# Minibinder substitutions against an Arthrobacter NUDIX hydrolase

The target is a NUDIX hydrolase from Arthrobacter.

Target sequence: MGHIGSYLWKIRQHLGSQLVLLPGAQGLVLGQEGHALFQRRADNGVWELPAGGCEPGQSFRTAAVAELFEETGLVAKIEDLEPFACLSDPSIHTLTYPNGDQVQAFAMCFVLASWEGSLSAEESEVSDLGFFPLIDPPSPTHAPTLEVLKLYALFRETGVFQAN

Starting binder sequence: SNDSADLKEFRRLRRIVEKKLAAAPGLLHKFLRRILGIIEEAIADVKNGQGDLADDYRKDIRKAYQFYLKKAASLAVFLKKQAAQ

Co-folded model of the target and the binder:
């Protein structure tokens, strides 16, 4: 869903709910004991990783850092991001939001274990934040997020960047 | 309500926020762009005869600005720490 003032929101002013191809980034933030940070969406109560679409002028790395700060309050350095996957399979990452907007997303996925700042949810979009074990994510979890967790497990097992 | 006065106020607020956006670190841009988006909707609605929504837009702008201030304060701690090194 395009936040008011974002590039996607501006596109929606002209195209309405039509399918949009969206480049984006997301972060798998690892804390103590290897637990990952999840955020709960305010609009539907579903848990996901911090994520968002790229704005004009952003790389995937700068988008990931910016979105993490915006949604969770955490500050990360772009050099601390390790790319592990790109989730692009349209059968998994084509979404229809409650307002009817359609997106086919291409998500560059980064993992990081270093950051500063304190958790501070962006309350209009995020109702809760928490660290959960990778093998026991919070319920309900966004289906594409579950796929990202599988890709991370494969990355850890093989050392090979995952693309689908 | 006074549509001409409302439009002048919203256009003044837009100029103020645009100046802040131009000077802000990238990490704060999305918060400032959100405020600008609300202001642009306010201007459009008042120009199209829906000036009775102006007070609702003022409330939304204030809420978005308070959130921006919270995030700016949080970031300022990090930036001050880096500048001292």
């Amino acid at each position: 869903m395009g936040h008011i003032g974002s590039y996607l929101w501006k596109i929606r002013q002209h195209l309405g709910s039509q399918l949009v191809l969206l480049p984006g980034a997301q972060g798998l933030v690892l804390g103590q004991e290897g637990h990952a940070l999840f955020q709960r969406r305010a609009d539907n109560g579903v848990w996901e990783l911090p994520a968002g679409g790229c704005e004009p002028g952003q790389s995937f790395r700068t988008a990931a850092v910016a979105e993490l700060f915006e949604e969770t309050g955490l500050v990360a350095k772009i050099e601390d991001l390790e790319p592990f996957a790109c989730l692009s399979d349209p059968s998994i990452h084509t979404l229809t939001y409650p307002n009817g907007d359609q997106v086919q997303a291409f998500a560059m996925c980064f993992v990081l274990a270093s950051w500063e700042g304190s958790l501070s949810a962006e309350e209009s979009e995020v109702s809760d934040l928490g660290f959960f074990p990778l093998i026991d994510p919070p319920s309900p979890t966004h289906a594409p997020t579950l796929e990202v967790l599988k890709l991370y497990a494969l990355f850890r097992e093989t050392g090979v960047f995952q693309a689908n | 309500s006074n549509d001409s006065a409302d439009l002048k106020e919203f256009r003044r607020l837009r100029r103020i926020v645009e100046k802040k956006l131009a000077a802000a670190p990238g990490l704060l841009h999305k918060f400032l762009r959100r405020i600008l988006g609300i202001i642009e909707e306010a201007i459009a609605d008042v120009k199209n005869g829906q000036g009775d929504l102006a007070d609702d837009y003022r409330k939304d702008i204030r809420k978005a600005y308070q959130f921006y201030l919270k995030k700016a304060a949080s970031l300022a701690v990090f930036l001050k720490k880096q500048a001292a090194q």

All structures here are predictions, and every effect on binding is computed from them rather than measured.

## 1. p.Arg34Asp and p.Lys71Glu

In the starting binder, the first parent, Arg34 on helix 2 rests against target Ile4 and forms salt bridges with target Glu70 and Glu122. Binder Lys71, on helix 3, lies against target Phe69. With both made acidic, the design ranks far lower and is dropped.

No reliable binding mode is predicted. Two new negative charges facing a glutamate-rich surface may cause repulsion, but their separate effects are unknown.

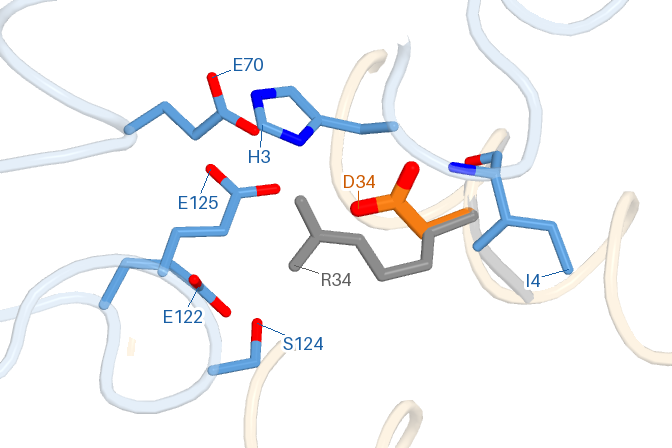
Binder p.Arg34Asp, overlaid on the parent's pose, with the old side chain gray, the new one orange, and target residues including Ile4, Glu70 and Glu122 blue. Dashes in these pictures mark polar contacts in a single prediction; a bond that most other predictions lack is treated as absent in the text.

## 2. p.Arg34Lys and p.Gly37Glu

Lysine keeps the charge with which binder Arg34 pairs with target Glu70 and Glu122. One helical turn along, binder Gly37 only grazes target Ile4, Gly5 and Trp9. This pair ranks far below the parent, which stays.

The binder cannot be placed with confidence. Glutamate may crowd a spot where glycine has no side chain to fit, though it is not tested alone.

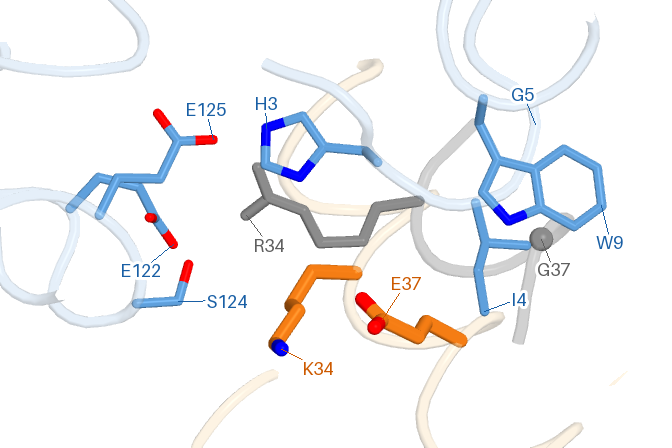
Binder p.Arg34Lys and p.Gly37Glu, with target Ile4, Gly5, Trp9 and Glu122.

## 3. p.Lys30Arg and p.Phe67Asn

Binder Lys30 on helix 2 forms salt bridges with target Glu67 and Glu70, while binder Phe67 on helix 3 leans on target Glu122. The ranking hardly moves, and neither substitution is kept.

Arg30 retains both bridges and adds hydrogen bonds to target Gln58 and the Gly53 backbone. Asn67 hydrogen-bonds to target Glu122, and binder Lys81 loses its bridge to target Glu116. The gains and losses may roughly cancel.

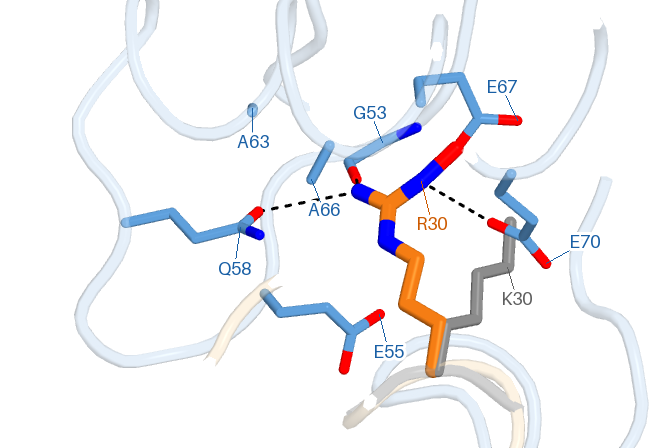
Binder p.Lys30Arg, with target Gly53, Gln58, Glu67 and Glu70.

## 4. p.Phe31Ala and p.Ile38Tyr

Both positions lie on binder helix 2, where Phe31 contacts target Phe69 and Glu70, and Ile38 contacts target Ile4. The design ranks higher and becomes the parent.

The Ala31 backbone hydrogen-bonds to target Glu70, and Tyr38 still meets Ile4. Binder Lys30 gains salt bridges to target Glu71 and Glu125, and binder Lys71 reaches target Glu70, although binder Lys81 loses its bridge to target Glu116. Removing a bulky ring may let the helix settle closer, but the larger side chain at 38 could also contribute.

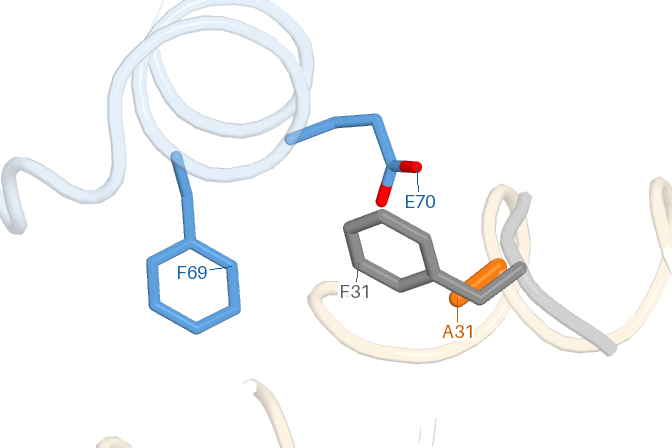
Binder p.Phe31Ala, with target Phe69 and Glu70.

## 5. p.Leu27Ala and p.Ala44Asp

On binder helix 2, Leu27 covers target Val65, Ala66 and Phe69, whereas Ala44 has no consistent partner. The result ranks lower, so the parent is retained.

The predicted placement is too uncertain to give contacts. Shortening the leucine plausibly uncovers a hydrophobic patch, although aspartate, a poor helix former, could also unsettle the binder.

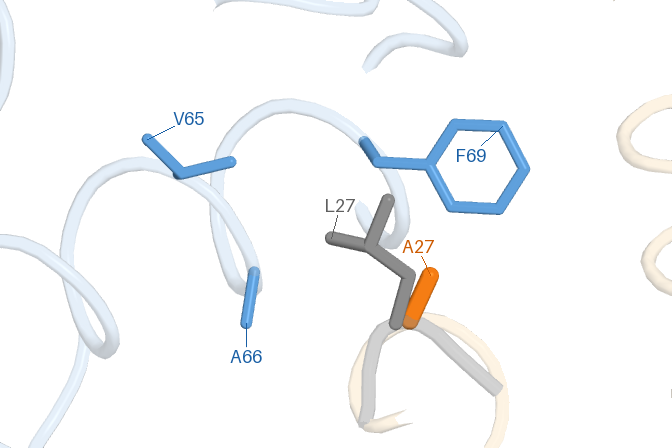
Binder p.Leu27Ala, with target Val65, Ala66 and Phe69.

## 6. p.Phe67Trp

In the current parent, Phe67 sits against target Glu70 and Glu122. Tryptophan ranks higher and is carried forward.

Trp67 stays against target Glu122 and hydrogen-bonds to Glu70. The likely advantage is that an indole supplies both a broad packing face and an NH donor, which phenylalanine lacks.

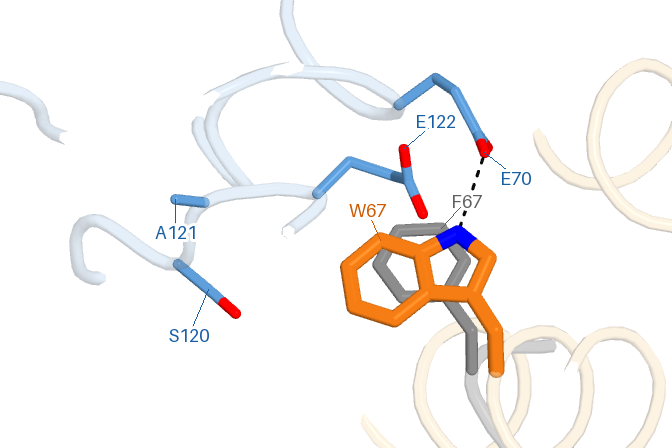
Binder p.Phe67Trp, with target Glu70, Ser120, Ala121 and Glu122.

## 7. p.Lys71Arg

Binder Lys71 lies along target Phe69 and Glu70 and donates a hydrogen bond to the Phe69 backbone. With arginine here, the design ranks higher and takes over as parent.

Arg71 keeps that packing and bonds to the backbone of target Phe69, Glu70 and Ser120. Its guanidinium group can donate in several directions, which probably helps it span the target's helix and neighbouring loop. Binder Arg33 also gains packing and a salt bridge with target Glu55, and binder Trp67 reaches target Ala121.

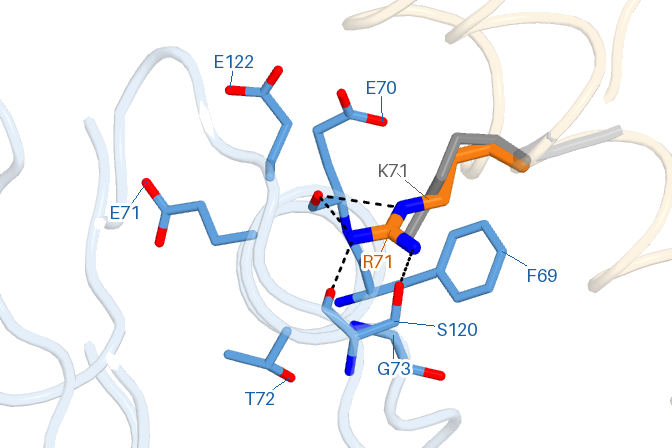
Binder p.Lys71Arg, with target Phe69, Glu70 and Ser120.

## 8. p.Arg71Gln and p.Leu75Met

Binder Arg71 bonds to the target backbone at Phe69, Glu70 and Ser120, and binder Leu75, a turn further along helix 3, touches target Phe69. Replacing both gives a much lower rank, and the design is set aside.

Gln71 still bonds to target Phe69 and Glu70 but misses Ser120, while Met75 scarcely reaches Phe69. New contacts elsewhere, including a bridge from binder Lys63 to target Glu123, do not compensate. Losing arginine's reach and charge is a plausible cause, possibly alongside looser packing at 75.

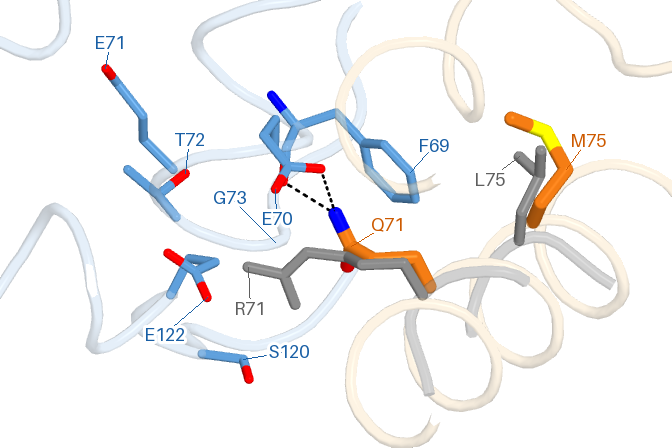
Binder p.Arg71Gln and p.Leu75Met, with target Phe69, Glu70 and Ser120.

## 9. p.Arg33Lys

Arg33 on binder helix 2 touches target Gly5 and Glu55, forming a salt bridge with the latter. The design ranks about level with the parent, so arginine stays.

Lys33 preserves the bridge without the packing, suggesting that this packing adds little to predicted binding.

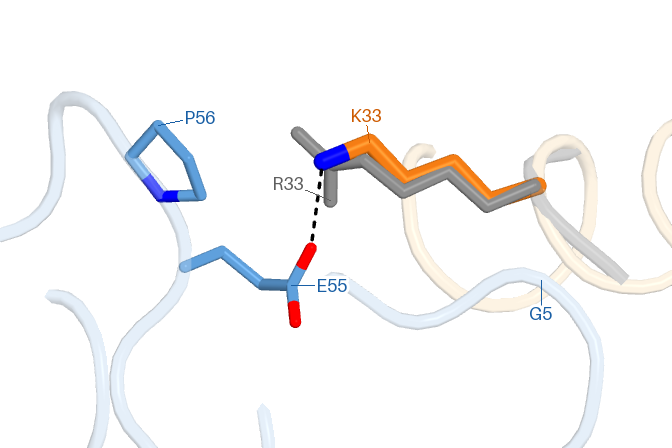
Binder p.Arg33Lys, with target Gly5, Glu55 and Pro56.

## 10. p.Trp67Phe and p.Phe78Tyr

Binder Trp67 hydrogen-bonds to target Glu70 and contacts Ala121 and Glu122. Further along helix 3, binder Phe78 rests on target Val75 and Glu116. Together the substitutions rank higher, and both enter the parent.

The restored Phe67 lies against target Glu70 and Glu122, and Tyr78 keeps the partners of Phe78. Binder Ser74 now meets target Phe69, while binder Arg33 leaves target Glu55. Since tryptophan outranks phenylalanine in design 6, Tyr78 is the likelier contributor, perhaps because its hydroxyl suits a partly polar site. It is not tested alone, however, and the contacts do not explain the gain.

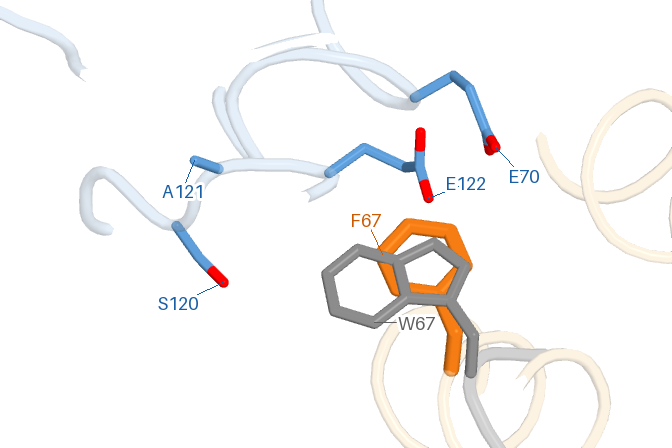
Binder p.Trp67Phe, with target Glu70, Ala121 and Glu122.

## 11. p.Leu28Phe

Leu28 on binder helix 2 makes only glancing contact with target Phe69. Phenylalanine ranks lower and is not adopted.

Phe28 does pack against target Phe69, and binder Arg33 regains its bridge to target Glu55, but binder Ser74 loses contact with Phe69. The larger ring may nudge helix 3 away, so that one new contact costs the overall fit.

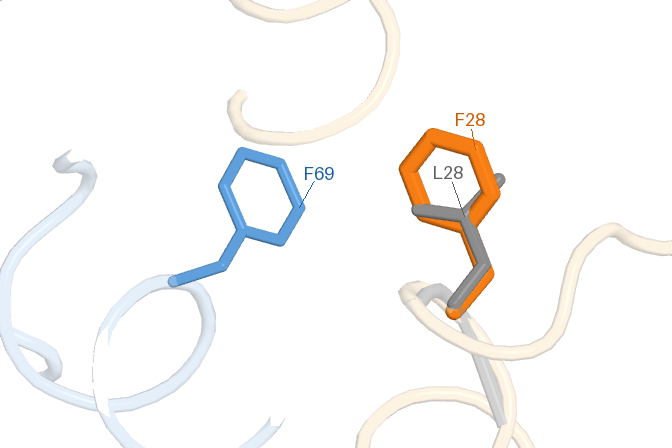
Binder p.Leu28Phe, with target Phe69.

## 12. p.Lys63Tyr and p.Arg71Tyr

On binder helix 3, Lys63 has no stable target contact, while Arg71 hydrogen-bonds to target Phe69, Glu70 and Ser120. The double tyrosine design ranks far lower, leaving the parent in place.

No dependable arrangement of the complex emerges. A rigid, neutral ring is unlikely to reproduce arginine's backbone bonds, which points to position 71, though an effect of Tyr63 cannot be excluded.

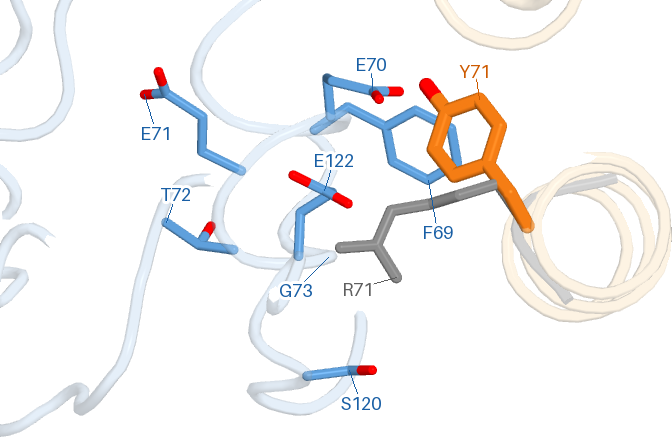
Binder p.Arg71Tyr, overlaid on the parent's pose, with target Phe69, Glu70 and Ser120.

## 13. p.Ala42Gly

Ala42 on binder helix 2 makes no lasting contact with the target. The rank is essentially unchanged, and the parent keeps alanine.

Gly42 likewise has no partner, although binder Arg33 bridges to target Glu55 again. Glycine usually destabilizes helices, but any such cost appears too small to register here.

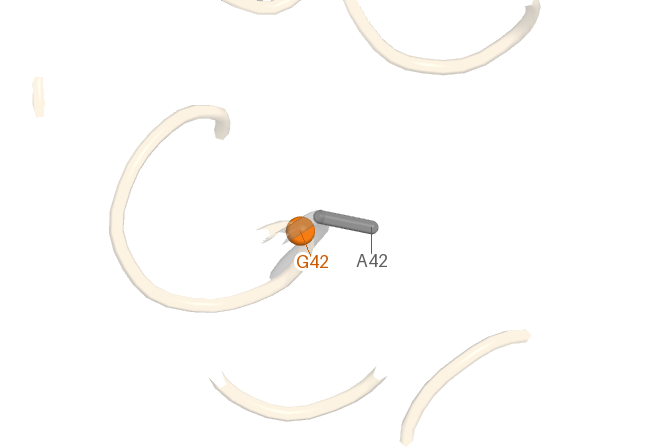
Binder p.Ala42Gly, with no target residue near enough to draw.

## 14. p.Arg34Lys

Binder Arg34 now contacts target Ile4 and forms salt bridges with target Glu70, Glu122 and Glu125. Lysine alone ranks about the same and is not carried forward.

Lys34 keeps target Ile4, Glu122 and Glu125 as partners and hydrogen-bonds to Ser124. Binder Lys30 takes over the bridge to target Glu70, which may cushion the change. This tolerance casts suspicion on p.Gly37Glu in design 2, although that design has a different parent.

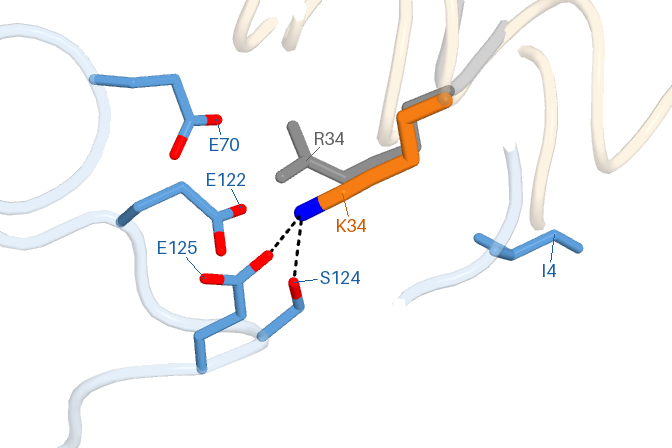
Binder p.Arg34Lys, with target Ile4, Glu70, Glu122, Ser124 and Glu125.

## 15. p.Leu75Glu

In this parent, Leu75 only brushes target Phe69. Glutamate lowers the rank, so leucine remains.

Glu75 makes similarly slight contact, but binder Leu27 loses target Ala66, and binder Lys30 trades its bridge to target Glu71 for contact with target His3. A carboxylate beside an aromatic ring on an acidic surface may be unfavorable enough to shift the binder.

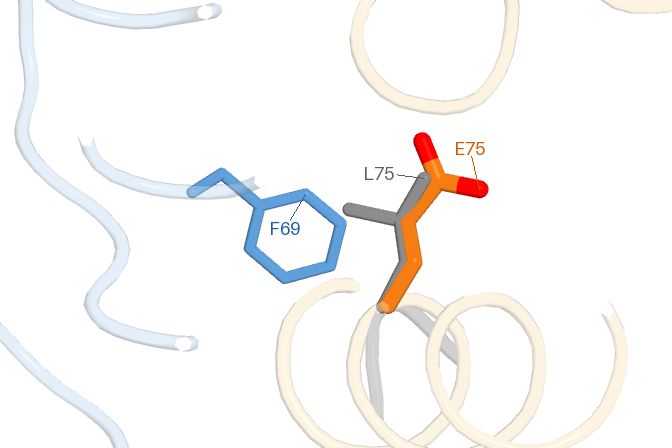
Binder p.Leu75Glu, with target Phe69.

## 16. p.Arg34Glu and p.Glu41Leu

Binder Arg34 pairs with target Glu70, Glu122 and Glu125, and binder Glu41, also on helix 2, lies against target Ile4 and Trp9. The design ranks on a par with the parent and does not replace it.

Glu34 sits near the like charges of target Glu70 and Glu122, yet touches Ile4 and hydrogen-bonds to His3. Leu41 keeps only target Trp9. New bridges from binder Lys30 and Arg33 to target Glu70 and Glu55, respectively, may offset the repulsion, as may the more hydrophobic Leu41.

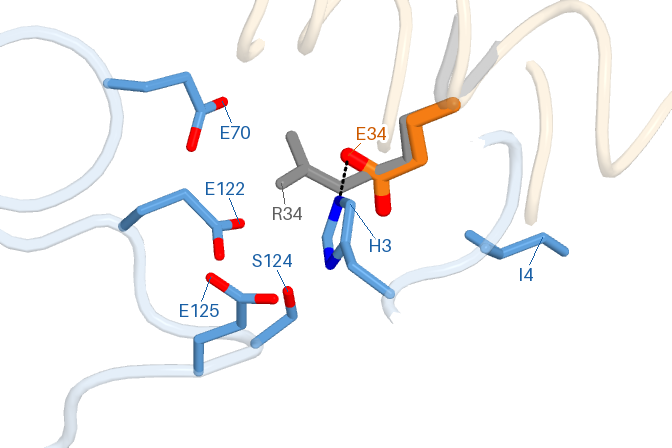
Binder p.Arg34Glu, with target His3, Ile4, Glu70 and Glu122.

## 17. p.Arg33Thr

Binder Arg33 contacts only target Gly5 in the current parent. Threonine makes no appreciable difference to the rank, and the parent stands.

Thr33 just skims target His3, Ile4 and Gly5, while binder Lys30 picks up His3. As in design 9, position 33 seems to contribute little.

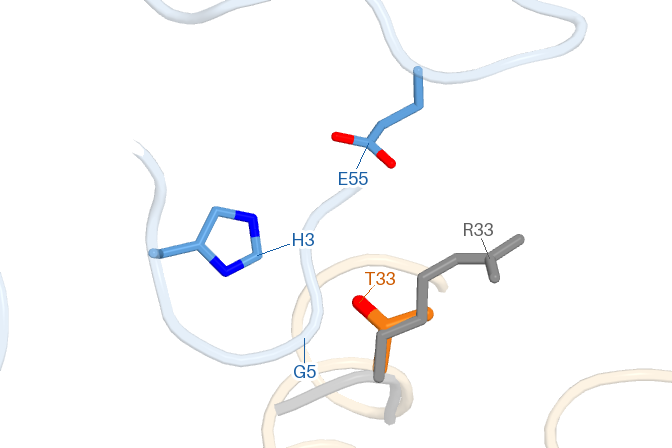
Binder p.Arg33Thr, with target His3, Gly5 and Glu55.

## What the predictions favor

Design 10 is the best overall, ranking far higher than the start with a confidently predicted interface. It carries p.Phe31Ala, p.Ile38Tyr, p.Lys71Arg and p.Phe78Tyr.

Final binder sequence: SNDSADLKEFRRLRRIVEKKLAAAPGLLHKALRRILGYIEEAIADVKNGQGDLADDYRKDIRKAYQFYLKRAASLAVYLKKQAAQ

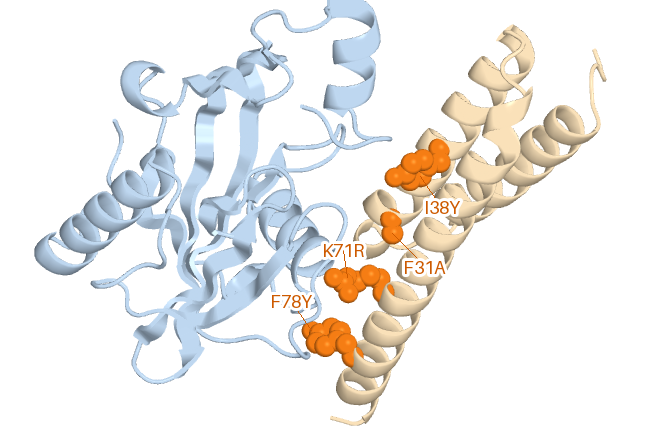
The whole final complex, with the target pale blue, the binder pale orange, and side chains that differ from the start as orange spheres.

The predictions favor a binder whose helices 2 and 3 surround target Phe69 with packing and offer donors and positive charge to the acidic surface nearby. The clearest preference is arginine at binder position 71, reaching the target backbone at Phe69, Glu70 and Ser120. It outranks lysine directly, and designs with glutamate, glutamine or tyrosine there rank far lower, though each carries a second substitution.

On binder helix 3, aromatic residues suit 67, against target Glu122, and 78, against target Val75 and Glu116. Tryptophan beats phenylalanine at 67 when changed alone, but is untested with Tyr78. On helix 2, the favored arrangement has hydrophobic Leu27, a basic residue at 30 among the target's glutamates, and small Ala31 together with Tyr38. Positions 33 and 34 are more forgiving in the later parents than their salt bridges suggest.

In the binder, the predictions argue against phenylalanine at 28 and glutamate at 75 and, less certainly because the substitutions come in pairs, against shortening Leu27 or placing an acidic side chain at 37.